# Mutating an antibody Fv against bacterial ThiS

Target, the thiamine biosynthesis protein ThiS: MIIYLNGEEHQIEAGTSLTTLVSGLVADPRGVAIERNRIIVMKSQWDQTILADGDQLEFVQFVGGG

Starting Fv: VH: DVKLQESGGGSVKLGGSLKLSCVVSGFSFRLSVLSWVRQTPEKRLELVAVIAPIFGEIYYPDNVKGRFTISRDNAENTLYLQMSSLKSEDTALYYCARFDPTFPEDTYWGQGTSVTVSS VL: DIQLTQSPASLAVSLGQRATISCRASQSVIFDGKNLLHWYQHKPGQPPKLLIKYASTLVSGVPARFSGSGSGTDFTLNIHPVEEEDTATYYCQHHSSIYSTFGGGTKLEIK

The site covers a helix (Thr20 to Leu25), the loop after it (Val26 to Asp28), strand residues Leu5, Glu8 to Ile12 and Phe59, and nearby loop residues such as Glu13 and Gln61. Binder residues always carry VH or VL, target residues have no prefix, and numbering is sequential along each chain.

All structures and binding changes here come from computer prediction, not lab measurement. Each step is compared with the baseline, meaning the best design up to that point.

## CDR-H3 and the helix

Step 1, VH p.Pro101Asp + VL p.Lys53Gly, appears in the model to compromise binding severely. No reliable pose emerges. In the baseline, VH Pro101 rests on Gly24, and the framework residue VL Lys53 forms a salt bridge with Glu13. Removing that lysine while adding a carboxylate plausibly suits this acidic surface poorly, though either mutation could be responsible.

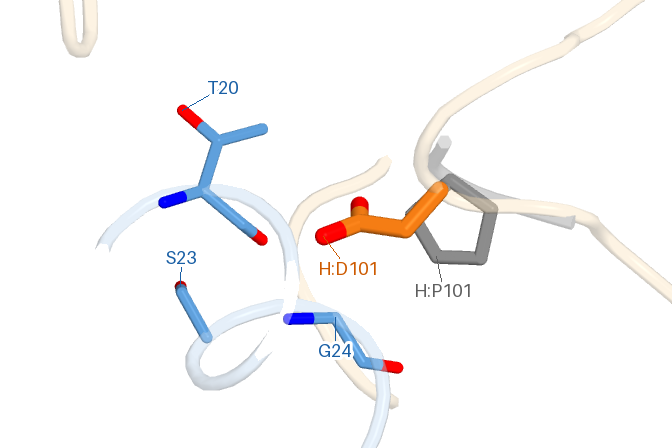
VH p.Pro101Asp overlaid on the baseline pose, with the old side chain gray, the new one orange, and target residues Thr20, Ser23 and Gly24 blue. In every panel, a dashed line is a polar contact in that particular model; the description keeps to bonds found in a majority of the models.

Step 2 is VH p.Pro101Arg, and the computed result is essentially unaltered binding. Arginine keeps the Gly24 contact and reaches Ser23, packing against it and hydrogen bonding to its backbone. Meanwhile VH Val33 loses Leu25, which may offset the gain. The baseline stays.

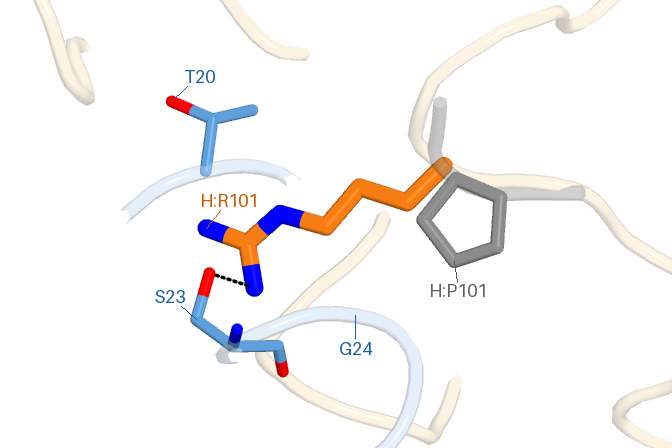
VH p.Pro101Arg beside Thr20, Ser23 and Gly24.

With step 3, VH p.Phe103Val, the binder is expected to bind about as tightly. The ring lies across Gln11, Ile12 and Glu13, whereas valine covers only the latter two. VH Thr102 also loses its packing on Ile12 and Leu21 and its backbone hydrogen bond with Glu13. The contacts don't explain why this costs so little. Valine is not adopted.

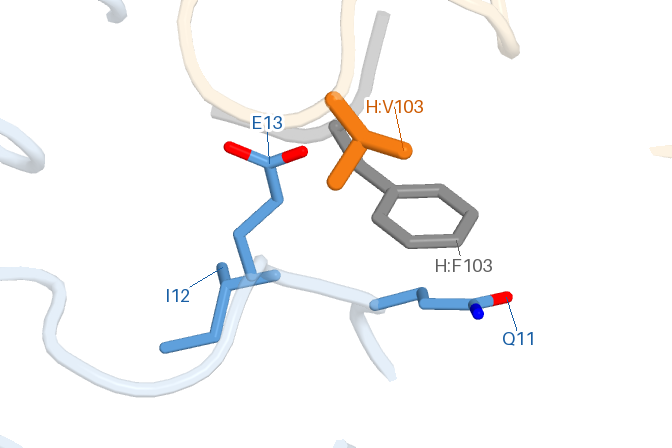
VH p.Phe103Val beside Gln11, Ile12 and Glu13.

## Around the Leu25 to Asp28 stretch

If VH p.Glu57Trp + VH p.Thr102Met is introduced in step 4, binding is predicted to weaken drastically, and the model cannot place the Fv with confidence. In the baseline, VH Glu57 packs on Val26 and Ala27 and hydrogen bonds to the backbone of Ala27 and Asp28. VH Thr102 sits against Ile12 and Leu21 and hydrogen bonds to His10 and Glu13. Both replacements are bulkier and poor substitutes for those polar side chains, so either could be the problem.

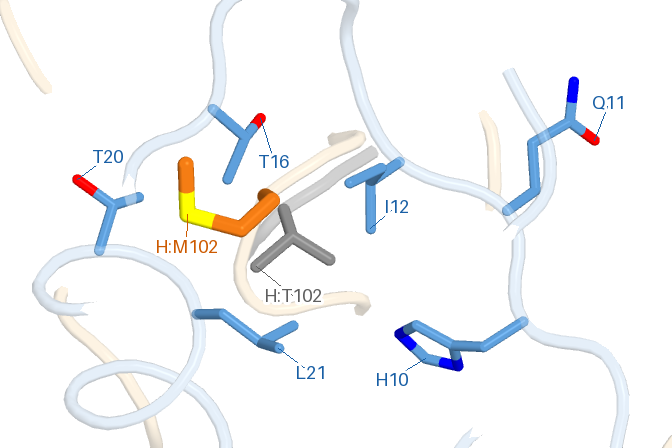
VH p.Thr102Met overlaid on the baseline pose among His10, Ile12, Thr20 and Leu21.

With step 5, VH p.Ile54Thr + VH p.Phe55Trp, the modelled complex seems far more loosely bound, again without a trustworthy pose. These CDR-H2 residues cover a largely hydrophobic patch: VH Ile54 on Leu25 and Phe59, and VH Phe55 on Val26, Val32 and Gln61. Threonine may be too polar for it, tryptophan too large, or both.

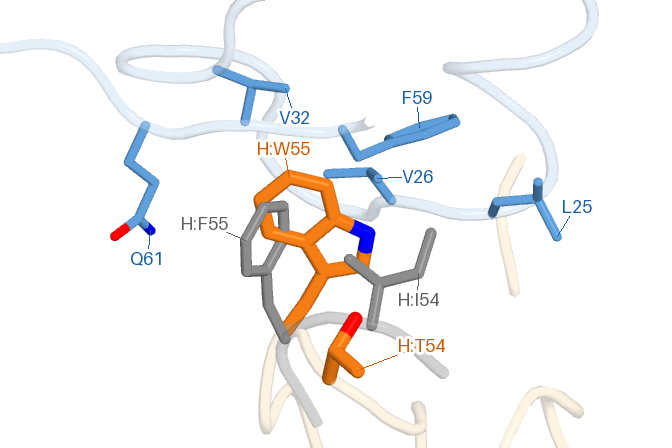
VH p.Ile54Thr + VH p.Phe55Trp overlaid on the baseline pose near Leu25, Val26, Val32, Phe59 and Gln61.

If the binder takes on VL p.Ile98Arg in step 6, its predicted engagement is impaired. The CDR-L3 isoleucine lies along Leu25, Val26 and Ala27, while arginine keeps only Ala27. VL Ser97 picks up helix contacts, but VH Val33 loses Leu25. My inference is that this nonpolar stretch prefers a hydrocarbon to a charge.

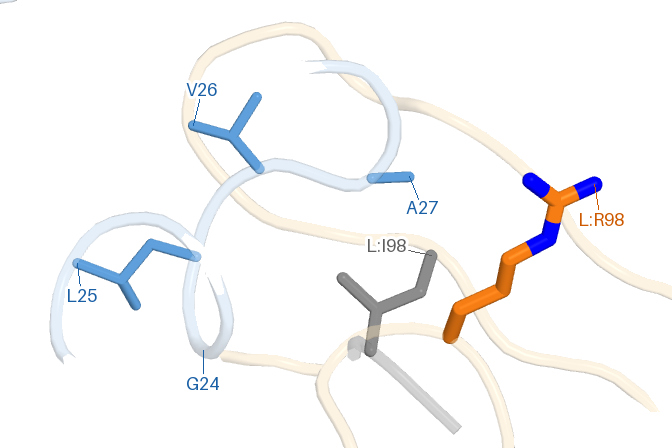
VL p.Ile98Arg beside Gly24, Leu25, Val26 and Ala27.

## CDR-H1 and the Leu5 strand

Step 7, VH p.Leu31Asn, appears to boost computed binding. Leucine simply packs on Leu5 and Glu8. Asparagine still packs on Leu5 and adds a hydrogen bond to its backbone. An exposed strand edge offers backbone polar groups that an amide can pair with, which likely explains the gain. This becomes the baseline.

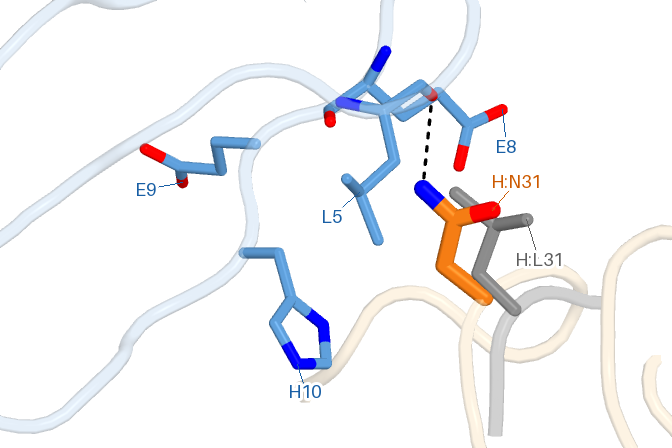
VH p.Leu31Asn beside Leu5, Glu8, Glu9 and His10.

## CDR-H2, CDR-H3 and the flanking VL loops

Step 8 is VH p.Phe55Ser + VL p.Lys34Gln, computed to give weaker binding. The ring spans Val26, Val32 and Phe59 to Gln61, but serine only grazes Val26 and Gln61. VL Lys34 merely brushes Glu13 and Thr16, and glutamine finds no stable partner. Lost hydrophobic cover at VH 55 is the likelier cause, though it isn't isolated.

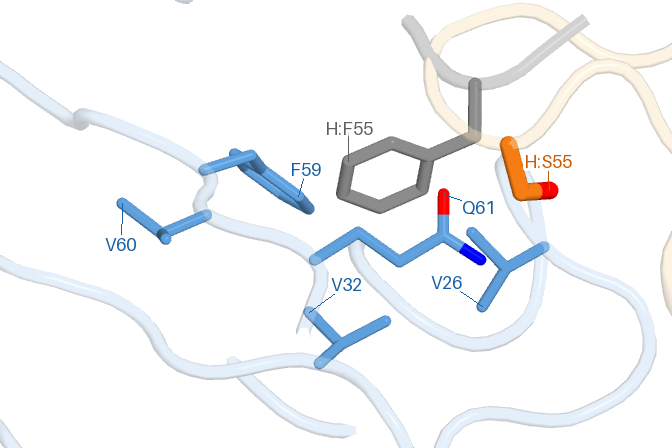
VH p.Phe55Ser beside Val26, Val32, Phe59, Val60 and Gln61.

With step 9, VH p.Phe103Val + VL p.Asp32Asn, the binder is expected to bind less tightly. Valine again gives up Gln11, and VH Thr102 loses its hydrogen bonds to His10 and Glu13. VL Asp32 hydrogen bonds to Ser17 and Thr20, while asparagine keeps only Thr20. Valine alone looks neutral in step 3, which casts suspicion on the VL mutation, but that comparison uses a different baseline.

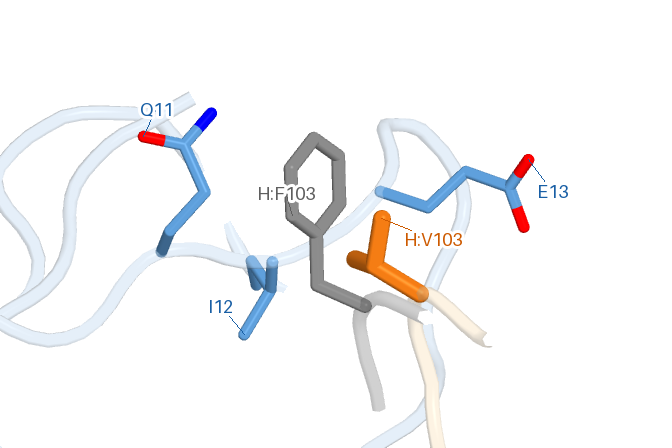
VH p.Phe103Val beside Gln11, Ile12 and Glu13.

If VH p.Asp100Ser + VH p.Pro101Arg is introduced in step 10, binding is predicted to improve. Arginine again keeps Gly24 and adds packing and a hydrogen bond at Ser23. VH 100 makes only glancing contact, with His10 and Gln11 before and Gln11 after. VH Thr102 trades its His10 hydrogen bond for packing on Thr16 and Thr20. Since arginine alone looks neutral in step 2, the gain may depend on the serine or on VH Asn31. A more positive loop could suit this acidic target. Both mutations join the baseline.

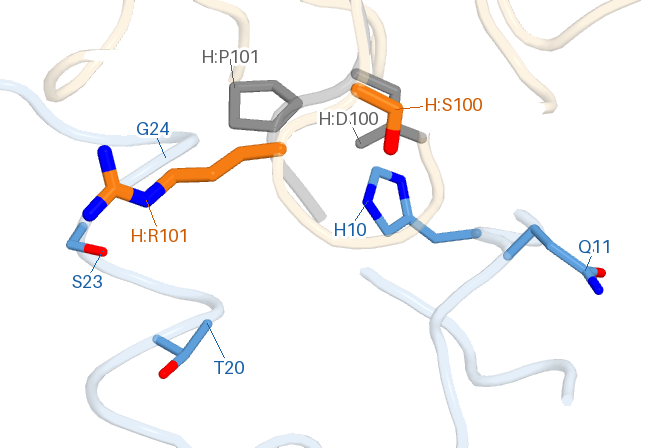
VH p.Asp100Ser + VH p.Pro101Arg near His10, Gln11, Thr20, Ser23 and Gly24.

With step 11, VH p.Asp106Glu, the modelled complex seems about as tightly bound. Both acids pack on Gln11, so the extra methylene changes neither charge nor partner. Aspartate stays.

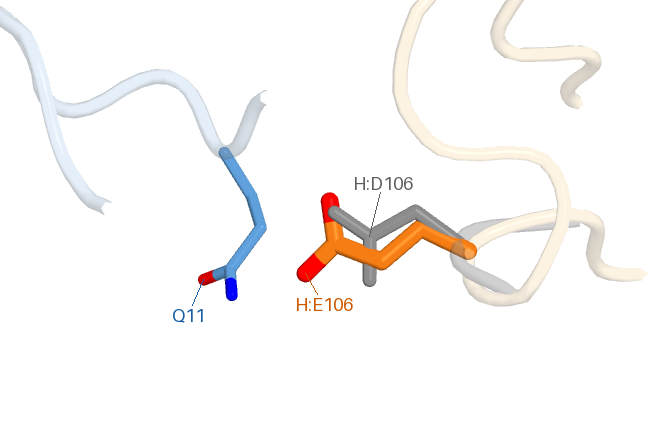
VH p.Asp106Glu beside Gln11.

If the binder takes on VL p.Lys34Thr + VL p.Ser97Arg in step 12, its predicted engagement is preserved. VL 34 loses a faint contact with Glu13, and VL 97 only skims Ser23, Gly24 and Ala27 as either residue. VL Tyr54 gains a hydrogen bond to Glu13. Both mutated positions look peripheral, and neither change is kept.

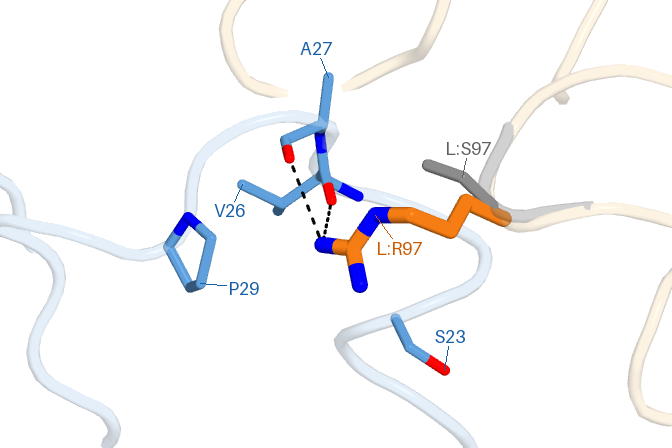
VL p.Ser97Arg near Ser23, Val26, Ala27 and Pro29.

## The strands and the hydrophobic patch

Step 13, VH p.Asn31Leu + VH p.Phe103Ser, appears to compromise computed binding. Leucine packs on Leu5 and Glu8 but cannot make the hydrogen bonds that asparagine forms with their backbone in this baseline. Serine retains Gln11 while losing Ile12 and Glu13. Reversing step 7 could explain the drop by itself, so the cost of serine remains uncertain.

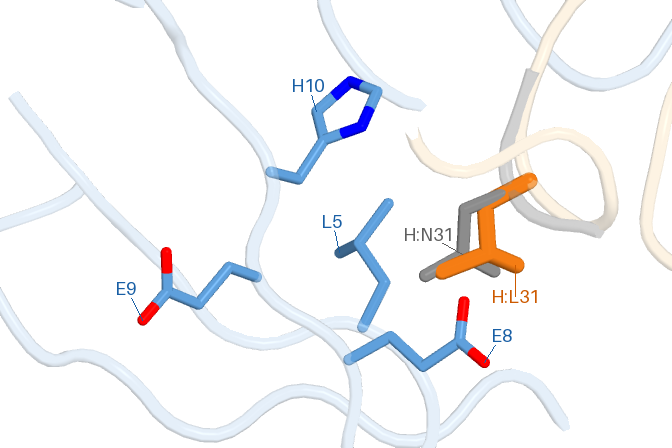
VH p.Asn31Leu beside Leu5, Glu8, Glu9 and His10.

Step 14 is VH p.Phe55Val + VH p.Asp106Ser, computed to give tighter binding. Valine keeps Val26 and Gln61 while giving up Val32, Phe59 and Val60. Alongside this, VH Ile54 gains Val26 and VH Val33 packs on Leu25, so a smaller hydrophobic residue may let its neighbours settle closer. VH Ser106 only grazes Gln11, where aspartate packs, but it removes another negative charge. Either mutation could account for the gain, and both enter the baseline.

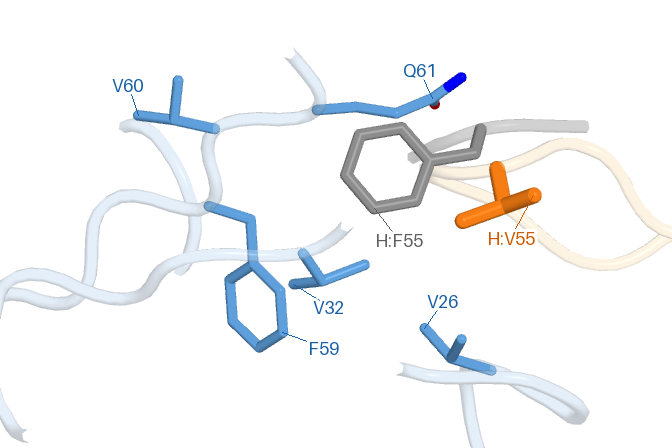
VH p.Phe55Val beside Val26, Val32, Phe59, Val60 and Gln61.

With step 15, VH p.Ser28Gly, the binder is expected to bind about as tightly. Glycine loses serine's hydrogen bond and packing at Glu8, and VH Arg30 loses its salt bridge there. VH Asn31 swaps its Leu5 hydrogen bond for bonds to Asn6 and Glu8, which may compensate. Serine stays.

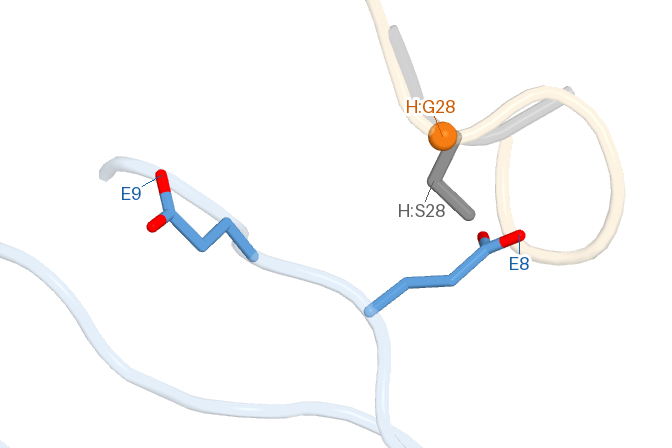
VH p.Ser28Gly beside Glu8 and Glu9.

## The resulting interface

The best design overall comes from step 14 and carries VH p.Leu31Asn + p.Phe55Val + p.Asp100Ser + p.Pro101Arg + p.Asp106Ser, with VL unchanged. It has a confidently modelled interface and is predicted to bind far better than the start.

Final Fv: VH: DVKLQESGGGSVKLGGSLKLSCVVSGFSFRNSVLSWVRQTPEKRLELVAVIAPIVGEIYYPDNVKGRFTISRDNAENTLYLQMSSLKSEDTALYYCARFSRTFPESTYWGQGTSVTVSS VL: DIQLTQSPASLAVSLGQRATISCRASQSVIFDGKNLLHWYQHKPGQPPKLLIKYASTLVSGVPARFSGSGSGTDFTLNIHPVEEEDTATYYCQHHSSIYSTFGGGTKLEIK

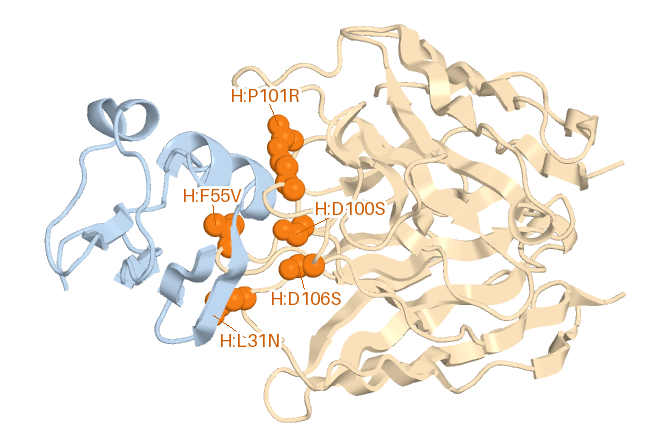
The whole final complex, with ThiS pale blue, the Fv pale orange and the side chains that differ from the start as orange spheres.

The predictions favor hydrophobic cover for Leu25, Val26, Ala27 and Phe59, supplied by VH Val33, VH Ile54, VH Val55 and VL Ile98. At the Leu5 strand edge they favor a short amide at VH 31, with VH Arg30 pairing with Glu8 nearby. In CDR-H3, the preferred combination has VH Arg101 on Ser23, compact VH Thr102 between strand and helix, VH Phe103 over Gln11 to Glu13, and serines replacing the acids at VH 100 and 106.

Removing acids is not a blanket rule, since the favored design keeps VH Glu57 on the Ala27 and Asp28 backbone and VL Asp32 on Thr20. It also keeps VL Lys53 against Glu13. Support for these comes from paired mutations, so it is tentative.

The clearest things to avoid, by these predictions, are arginine at VL 98 and a return to leucine at VH 31. With less certainty, they also disfavor small polar residues at VH 54 or 55, tryptophan at VH 55 or 57, methionine at VH 102 and aspartate at VH 101.